The target was the urease accessory protein UreE from Halobacteriales.

Target sequence: MSDRVPSDHDAVDTHRVPIEAVGRTDRPRVVLPDAVGLSDGDIVTLALDGDDYEARVETSLDGDRTVTHAADNRRLARERDGENRLAEWVADATVSLGGSAHLDVVTEGHQYGLRTPGTRVVYTATAAPDSSLSDIASDLDG

Starting binder sequence: SAVYILMKVFEIFLEAVKEGKPPAAYGFLNVLDKYQPRIKSIKEKIKLLEKNIKRLKKELKETDDEYVRERFELVLENLESELEFVKKQQ

Computed backbone of the complex, before any changes:
């Protein structure tokens, strides 16, 4: 049974994050605070209006961790392929470019949510993957 | 080789999920993301993915546990997406 966790639960850390335009385009860039502990190339589950997608963390030339794409599965997120669900979310007037949103940390390093300020979302929380499989793979790799 | 690594880790993931360790599904997907790009042969990549898909479908037929099924279906969906992508590269 997955746990149902509301966005205002004590266990959920919420950050206000800027939503910027990439250059002179309509493509959104969500700037992630250092406090969320994400590294370049990480793929996380990202909820938009309560619907889960996958997103790949990027590093801007300025050294910021950012997300510019959200996708239906991890492969699409890794390749930044398919329909950009983040762009759709912003385009539906959910948030404005140049404005901000709330980033909820549901499970650090694994599961996050974006919502407009003043909204409440209930997440289906999943536990973060342990490192045991990654450690085993590293050992086999030598 | 990356193929060997992914085959071994896949088997461990299957057993971990059946033993009640659900975080293993995302653990396997993280390993897949890291090691799959190292497989340069398209034919080898397809063979690996098809083998793992076939195995997951067999496992799904053999379990009624809802939580185990959810984890296997998550990985299956990702493997099928990967296979579709790799086949387009032929």
């Amino acid at each position: 049974m997955s746990d149902r966790v509301p966005s205002d639960h004590d266990a959920v850390d919420t950050h206000r994050v800027p939503i910027e335009a990439v250059g002179r385009t309509d493509r959104p860039r969500v700037v992630l605070p250092d406090a969320v502990g994400l590294s370049d190339g990480d793929i996380v589950t990202l909820a938009l209006d309560g619907d889960d997608y996958e997103a790949r963390v990027e590093t801007s030339l300025d050294g910021d961790r950012t997300v510019t794409h959200a996708a239906d599965n991890r492969r699409l997120a890794r390749e930044r392929d398919g329909e950009n669900r983040l762009a759709e979310w912003v385009a539906d007037a959910t948030v404005s470019l140049g404005g901000s949103a709330h980033l909820d940390v549901v499970t650090e390093g694994h599961q996050y949510g974006l919502r407009t300020p003043g909204t409440r979302v209930v997440y289906t929380a999943t536990a973060a993957p342990d490192s045991s499989l990654s450690d085993i793979a590293s050992d086999l790799d030598g | 080789s990356a193929v060997y690594i992914l085959m071994k880790v896949f088997e461990i993931f299957l057993e971990a999920v059946k033993e009640g360790k659900p975080p293993a599904a995302y653990g396997f997907l993280n390993v897949l993301d890291k090691y799959q790009p190292r497989i340069k042969s398209i034919k080898e990549k397809i063979k690996l993915l098809e083998k793992n898909i076939k195995r997951l479908k067999k496992e799904l037929k053999e379990t009624d546990d809802e939580y185990v099924r959810e984890r296997f279906e998550l990985v299956l969906e990702n493997l099928e997406s990967e296979l579709e992508f790799v086949k387009k590269q032929q």

However plausible they seem, the structures and binding effects described here were all computed, and none was measured.

## Candidate 1

The Pro23Arg/Tyr35Phe variant was predicted to be a weaker binder than the starting design. The mutations put a charge in a binder loop and removed a hydroxyl from helix 2. Neither design could be placed reliably on the target, so no contact explained the loss.

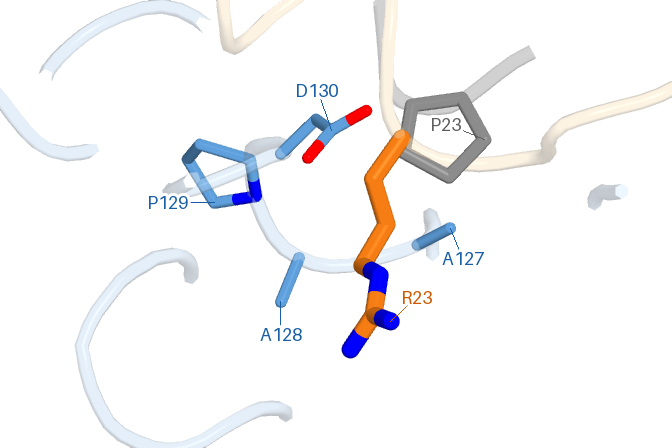
Pro23Arg is shown with target Ala127 to Asp130, with the old side chain gray, the new one orange and the target residues blue. The close-ups each come from a single predicted structure, whose polar contacts are dashed; some don't hold up in repeat predictions, and the text doesn't count them.

## Candidate 2

Relative to the starting design, Val9Ala with Glu82Lys was expected to bind worse. One mutation shortened a hydrophobic side chain in helix 1, and the other reversed a charge in helix 4. Without a dependable model of the complex, the cause remained unknown.

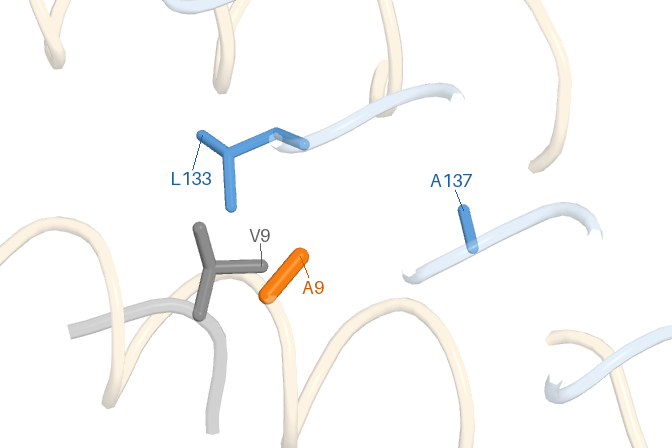
Val9Ala is shown with target Leu133 and Ala137.

## Candidate 3

Predicted binding was impaired by Ile5Phe, which exchanged a branched side chain in helix 1 for a larger aromatic ring. The binder's placement was still uncertain and offered no explanation.

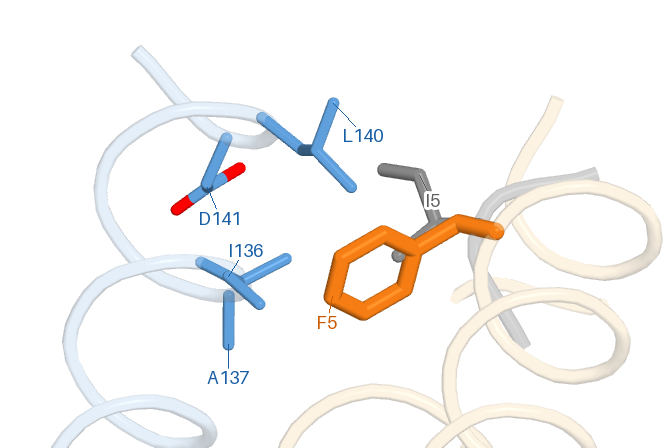
Ile5Phe is shown with target Ile136, Ala137, Leu140 and Asp141.

## Candidate 4

The Tyr35Ala variant was computed to be a weaker binder than the starting design, which was again retained. Removing this ring from helix 2 was unfavorable on its own, although no contacts could be assigned to it.

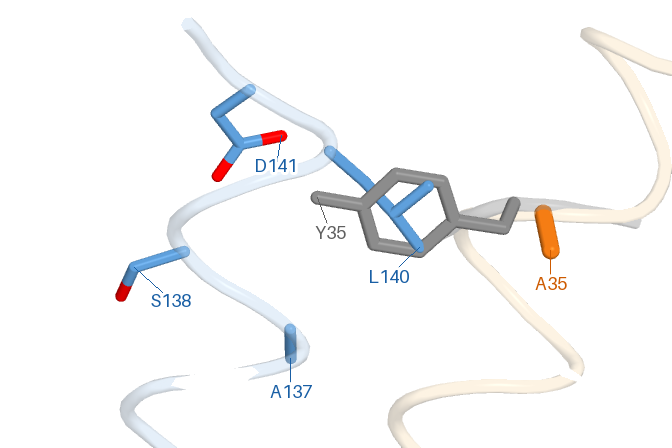
Tyr35Ala is shown with target Ala137, Ser138, Leu140 and Asp141.

## Candidate 5

Compared with the starting design, Ile12Thr was predicted to bind better, and it became the best design so far. The binder now took a well-defined position, with Thr12 of helix 1 resting against target Leu133 and Ile136. Threonine is smaller than isoleucine but keeps a methyl group, which may have suited this hydrophobic patch.

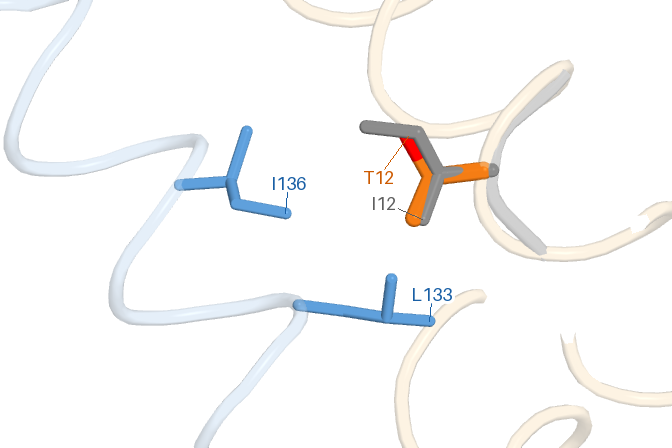
Ile12Thr is shown with target Leu133 and Ile136.

## Candidate 6

Modelled binding was severely impaired by Asn78Gln with Glu82Ala, both in helix 4. Binder Asn78 had only grazed target Asn73 and Arg74, whereas Glu82 had lain against target Arg75 and formed a salt bridge with Arg78. The variant no longer docked reliably. Losing an acid beside these arginines was a plausible cause, but the mutations were not tested separately.

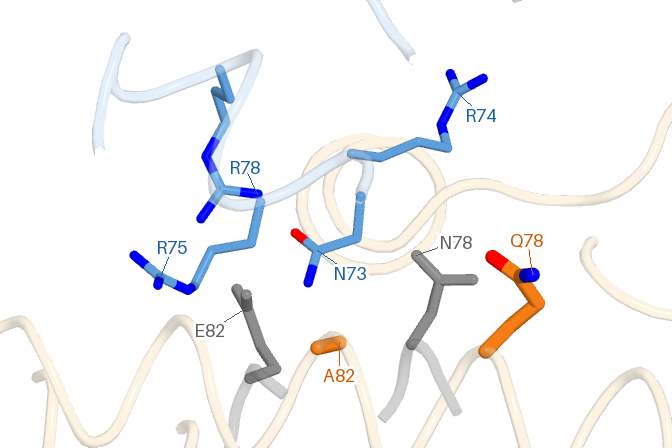
Glu82Ala and Asn78Gln are overlaid on the earlier design's pose, with target Asn73, Arg74, Arg75 and Arg78.

## Candidate 7

The Pro23Gly/Phe85Tyr variant was predicted to be a much stronger binder than the best design so far, and both mutations were kept. In the binder loop, Pro23 had leaned on target Ala127; Gly23 instead made a backbone-to-backbone hydrogen bond with target Asp130. Glycine offers flexibility and an amide hydrogen that proline lacks, and either might have helped.

In helix 4, Tyr85 kept the contact with target Arg75 and also reached Glu79. Elsewhere, binder Tyr26 gained contact with target Arg74, and binder Glu77 with target Asn73. Neither mutation could be credited alone.

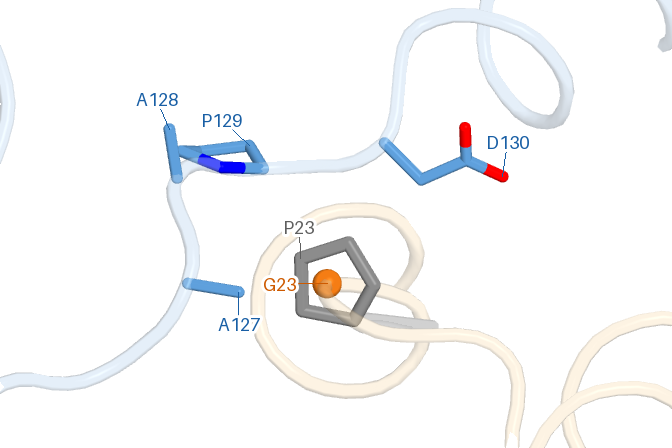
Pro23Gly is shown with target Ala127, Ala128, Pro129 and Asp130.

## Candidate 8

Relative to the best design so far, Tyr26His with Asn78Pro was expected to bind worse. In helix 2, His26 stayed against target His110 and Pro129 but lost the tyrosine's hydrogen bond to Glu54 and its contact with Arg74. Binder Pro78 gave up a hydrogen bond to the backbone of target Arg74. Proline may also have distorted helix 4, since binder Glu77 and Ser81 lost hydrogen bonds too.

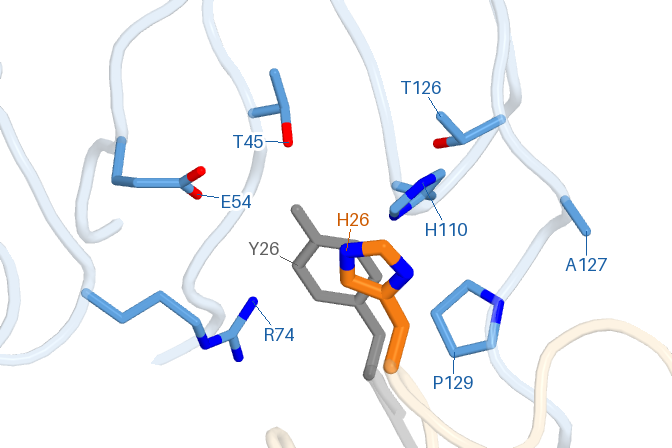
Tyr26His is shown with target residues including Glu54, Arg74, His110 and Pro129.

## Candidate 9

Predicted binding was essentially preserved under Val9Leu with Tyr85Phe, and neither was adopted. Binder Leu9 added target Ile136 to valine's contacts with Leu133 and Ala137, but binder Thr12 lost Ile136 in exchange. Phe85 met target Arg75 and Glu79 as tyrosine had, suggesting that the hydroxyl mattered little.

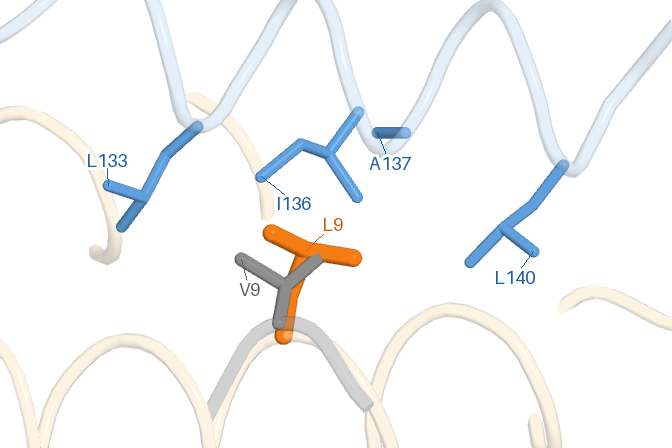
Val9Leu is shown with target Leu133, Ile136, Ala137 and Leu140.

## Candidate 10

The Lys57Ile/Tyr85Lys variant was about equal to the best design so far in computed binding and was set aside. Position 57, in helix 3, had no lasting target contact in either form. Binder Lys85 formed a salt bridge with target Glu79 but lay against the positive Arg75, so attraction and repulsion may have cancelled.

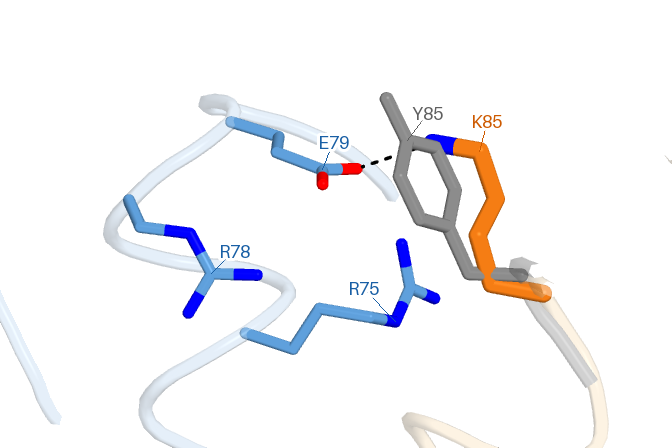
Tyr85Lys is shown with target Arg75, Arg78 and Glu79.

## Candidate 11

Against the best design so far, Ala16Tyr with Ser81Asp was predicted to bind better, and both were carried forward. In helix 1, where alanine had made no persistent contact, Tyr16 reached target Asp130 and Leu133 and hydrogen-bonded to Ser132. In helix 4, Asp81 kept serine's hydrogen bond to target Asn73 and replaced the one to Arg75 with a salt bridge. Either gain may have outweighed the contacts lost by binder Tyr26 and Glu77.

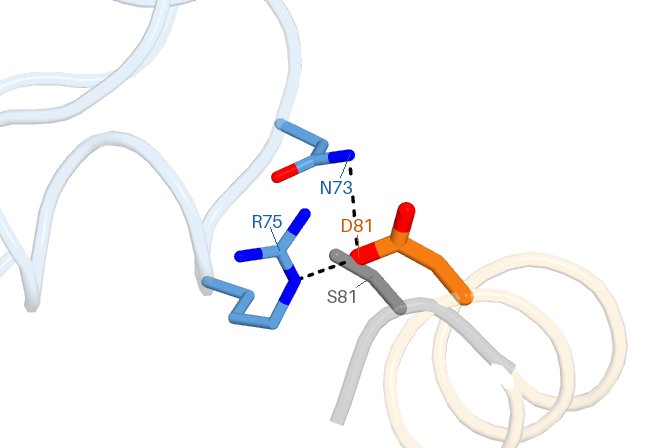
Ser81Asp is shown with target Asn73 and Arg75.

## Candidate 12

Computed binding was greatly impaired by Gly23Ile with Leu29Glu, and the binder lost its defined placement. Gly23 had bonded to the backbone of target Asp130, and Leu29 of helix 2 had rested on target Arg74. A branched residue may have strained the loop, or glutamate may have replaced leucine's packing poorly despite its complementary charge.

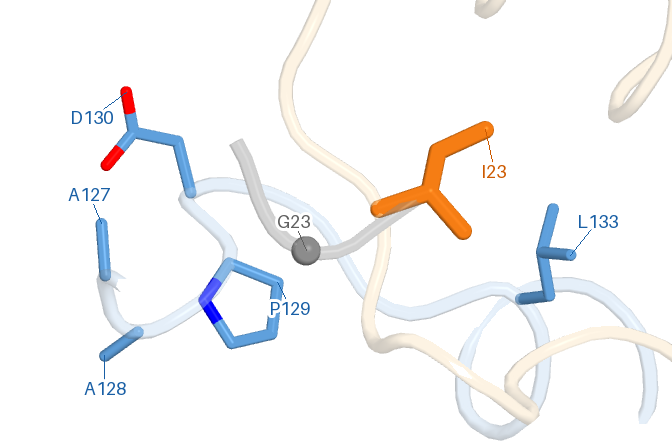
Gly23Ile is shown with target Ala127 to Asp130 and Leu133.

## Candidate 13

The Leu32Trp/Asp33Glu variant was modelled as a stronger binder and became the best design so far. In helix 2, Trp32 brushed target Arg78, where leucine had made no stable contact. Binder Asp33 had formed salt bridges with target Arg74 and Arg78; the longer Glu33 kept only the latter but reached target Ile43. Added packing may have helped, although the contacts did not clearly explain the gain.

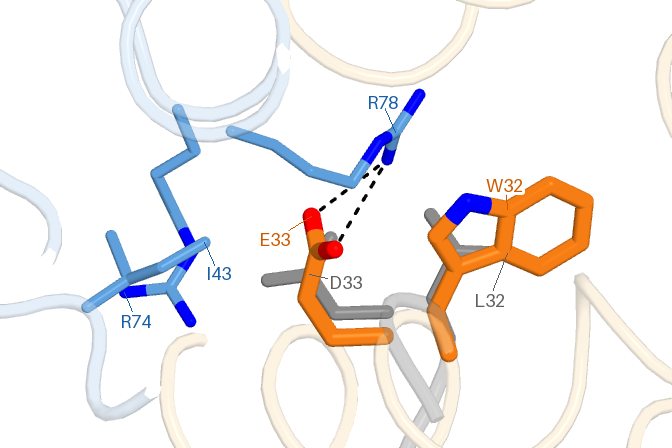
Asp33Glu and Leu32Trp are shown with target Ile43, Arg74 and Arg78.

## Candidate 14

Relative to the best design so far, Gly23Glu with Gly27Glu was expected to bind worse. Both new carboxylates, in the loop and helix 2, lay near target Asp130, and position 23 lost its backbone hydrogen bond. Glu27 made new contacts along target Pro129 to Ser134, but binder Tyr16 and Tyr26 lost some of theirs. Charge repulsion probably contributed.

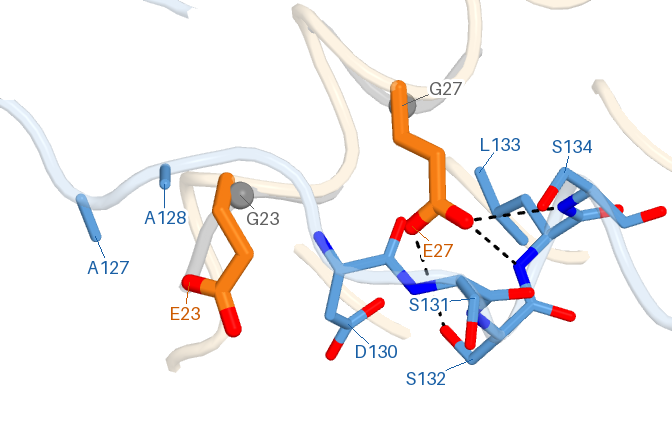
Gly27Glu and Gly23Glu are shown with target residues including Asp130, Ser132 and Leu133.

## Candidate 15

Modelled binding was largely unchanged by Ala24Gly, which was not kept. In helix 2, alanine had only skimmed target Asp130 and Leu133, and glycine still lightly met Leu133. The methyl group apparently contributed little.

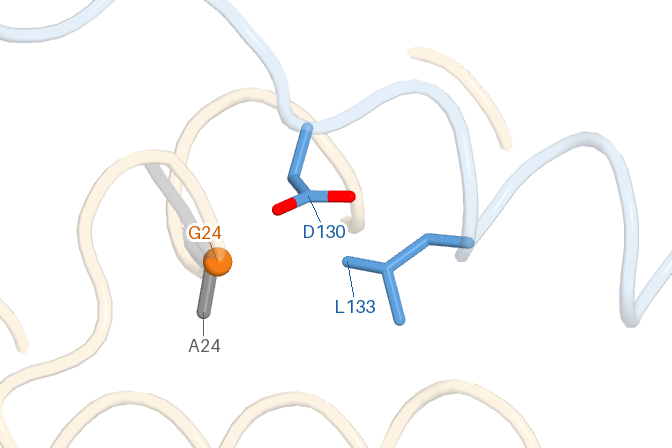
Ala24Gly is shown with target Asp130 and Leu133.

## Candidate 16

The Tyr4Gln/Tyr26Lys variant was predicted to be a weaker binder than the best design so far. In helix 1, Gln4 lost a marginal contact with target Leu140. Binder Lys26 remained against target His110 and Pro129 and added a hydrogen bond to Thr45. These contacts did not readily explain the decline, though a flexible chain may have covered that surface less well than tyrosine.

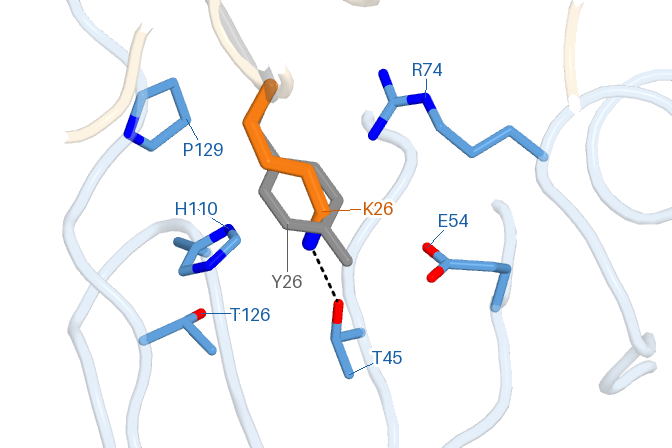
Tyr26Lys is shown with target residues including Thr45, His110 and Pro129.

## Candidate 17

Compared with the best design so far, Gly27Glu alone was computed to bind worse. Where glycine had made only glancing contacts, glutamate hydrogen-bonded to the backbone of target Ser132, Leu133 and Ser134. However, its charge sat near target Asp130, binder Gly23 lost its bond to that residue, and binder Tyr16 lost hold of Asp130 and Ser132. The new contacts seemed to cost more than they supplied.

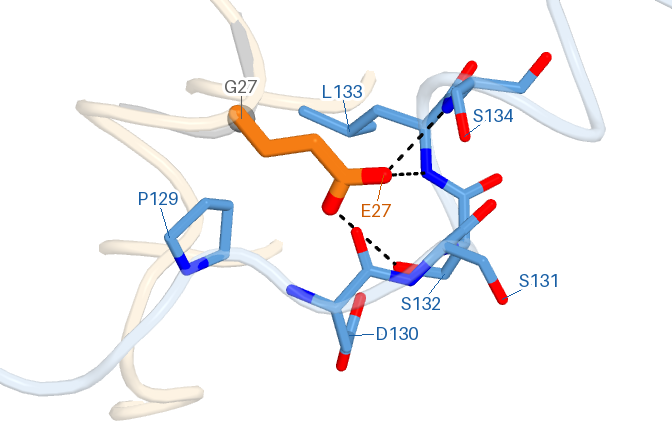
Gly27Glu is shown with target Pro129 to Ser134.

## Candidate 18

Predicted binding was sharply impaired by Val9Phe with Val31Phe. In helix 1, Phe9 kept target Leu133 but traded Ala137 for Ile136. In helix 2, Phe31 kept target Ala137 but lost Leu133 and Ser134. Binder Ile5 and Glu82 also lost packing, suggesting that one or both rings were too bulky for a close fit.

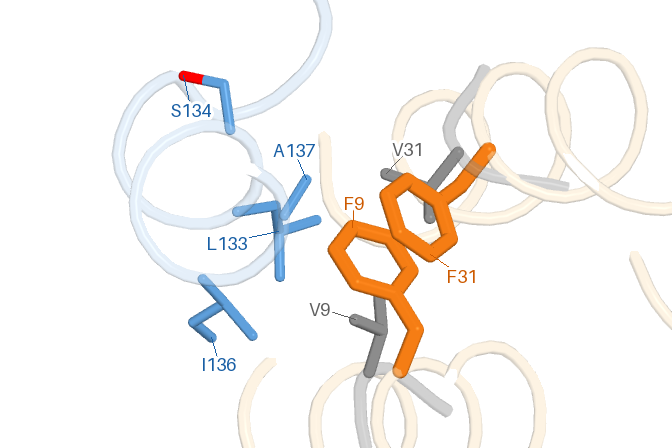
Val9Phe and Val31Phe are shown with target Leu133, Ser134, Ile136 and Ala137.

## What the predictions favored

The best design overall was candidate 13, which was predicted to bind far better than the start. It carried Ile12Thr, Ala16Tyr, Pro23Gly, Leu32Trp, Asp33Glu, Ser81Asp and Phe85Tyr.

Final binder sequence: SAVYILMKVFETFLEYVKEGKPGAAYGFLNVWEKYQPRIKSIKEKIKLLEKNIKRLKKELKETDDEYVRERFELVLENLEDELEYVKKQQ

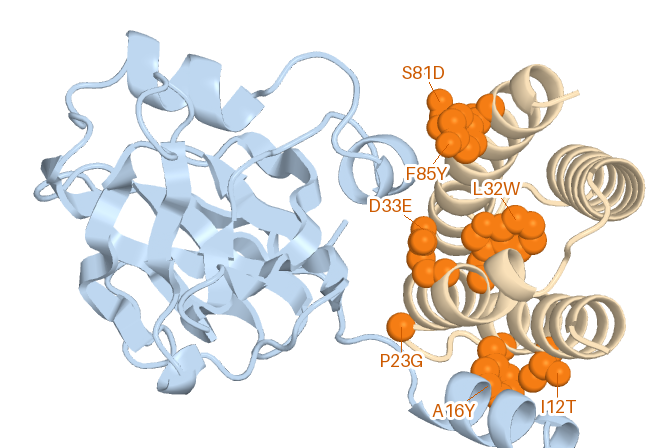
The final complex is shown with the target pale blue, the binder pale orange and the side chains that differ from the start as orange spheres.

Along the target helix from Ser132 to Asp141, the predictions favored compact side chains at binder Ile5, Val9, Thr12 and Val31. Larger residues flanked them: binder Tyr16 bonded to target Ser132, and binder Tyr35 and Arg38 to target Asp141. Beside the target's Asp130 loop, they favored glycine at binder positions 23 and 27, with Tyr26 against target His110 and Pro129.

At the target's arginine cluster, they favored acids, with binder Glu33 and Glu82 pairing with Arg78, and Asp81 with Arg75. Binder Leu29 and Asn30 engaged target Arg74, while position 85 tolerated tyrosine, phenylalanine or lysine.

The predictions argued against acids near target Asp130, phenylalanine in the compact hydrophobic patch, proline at binder position 78, and the loss of binder Tyr26, Tyr35 or Glu82, although several of these warnings rested on paired mutations.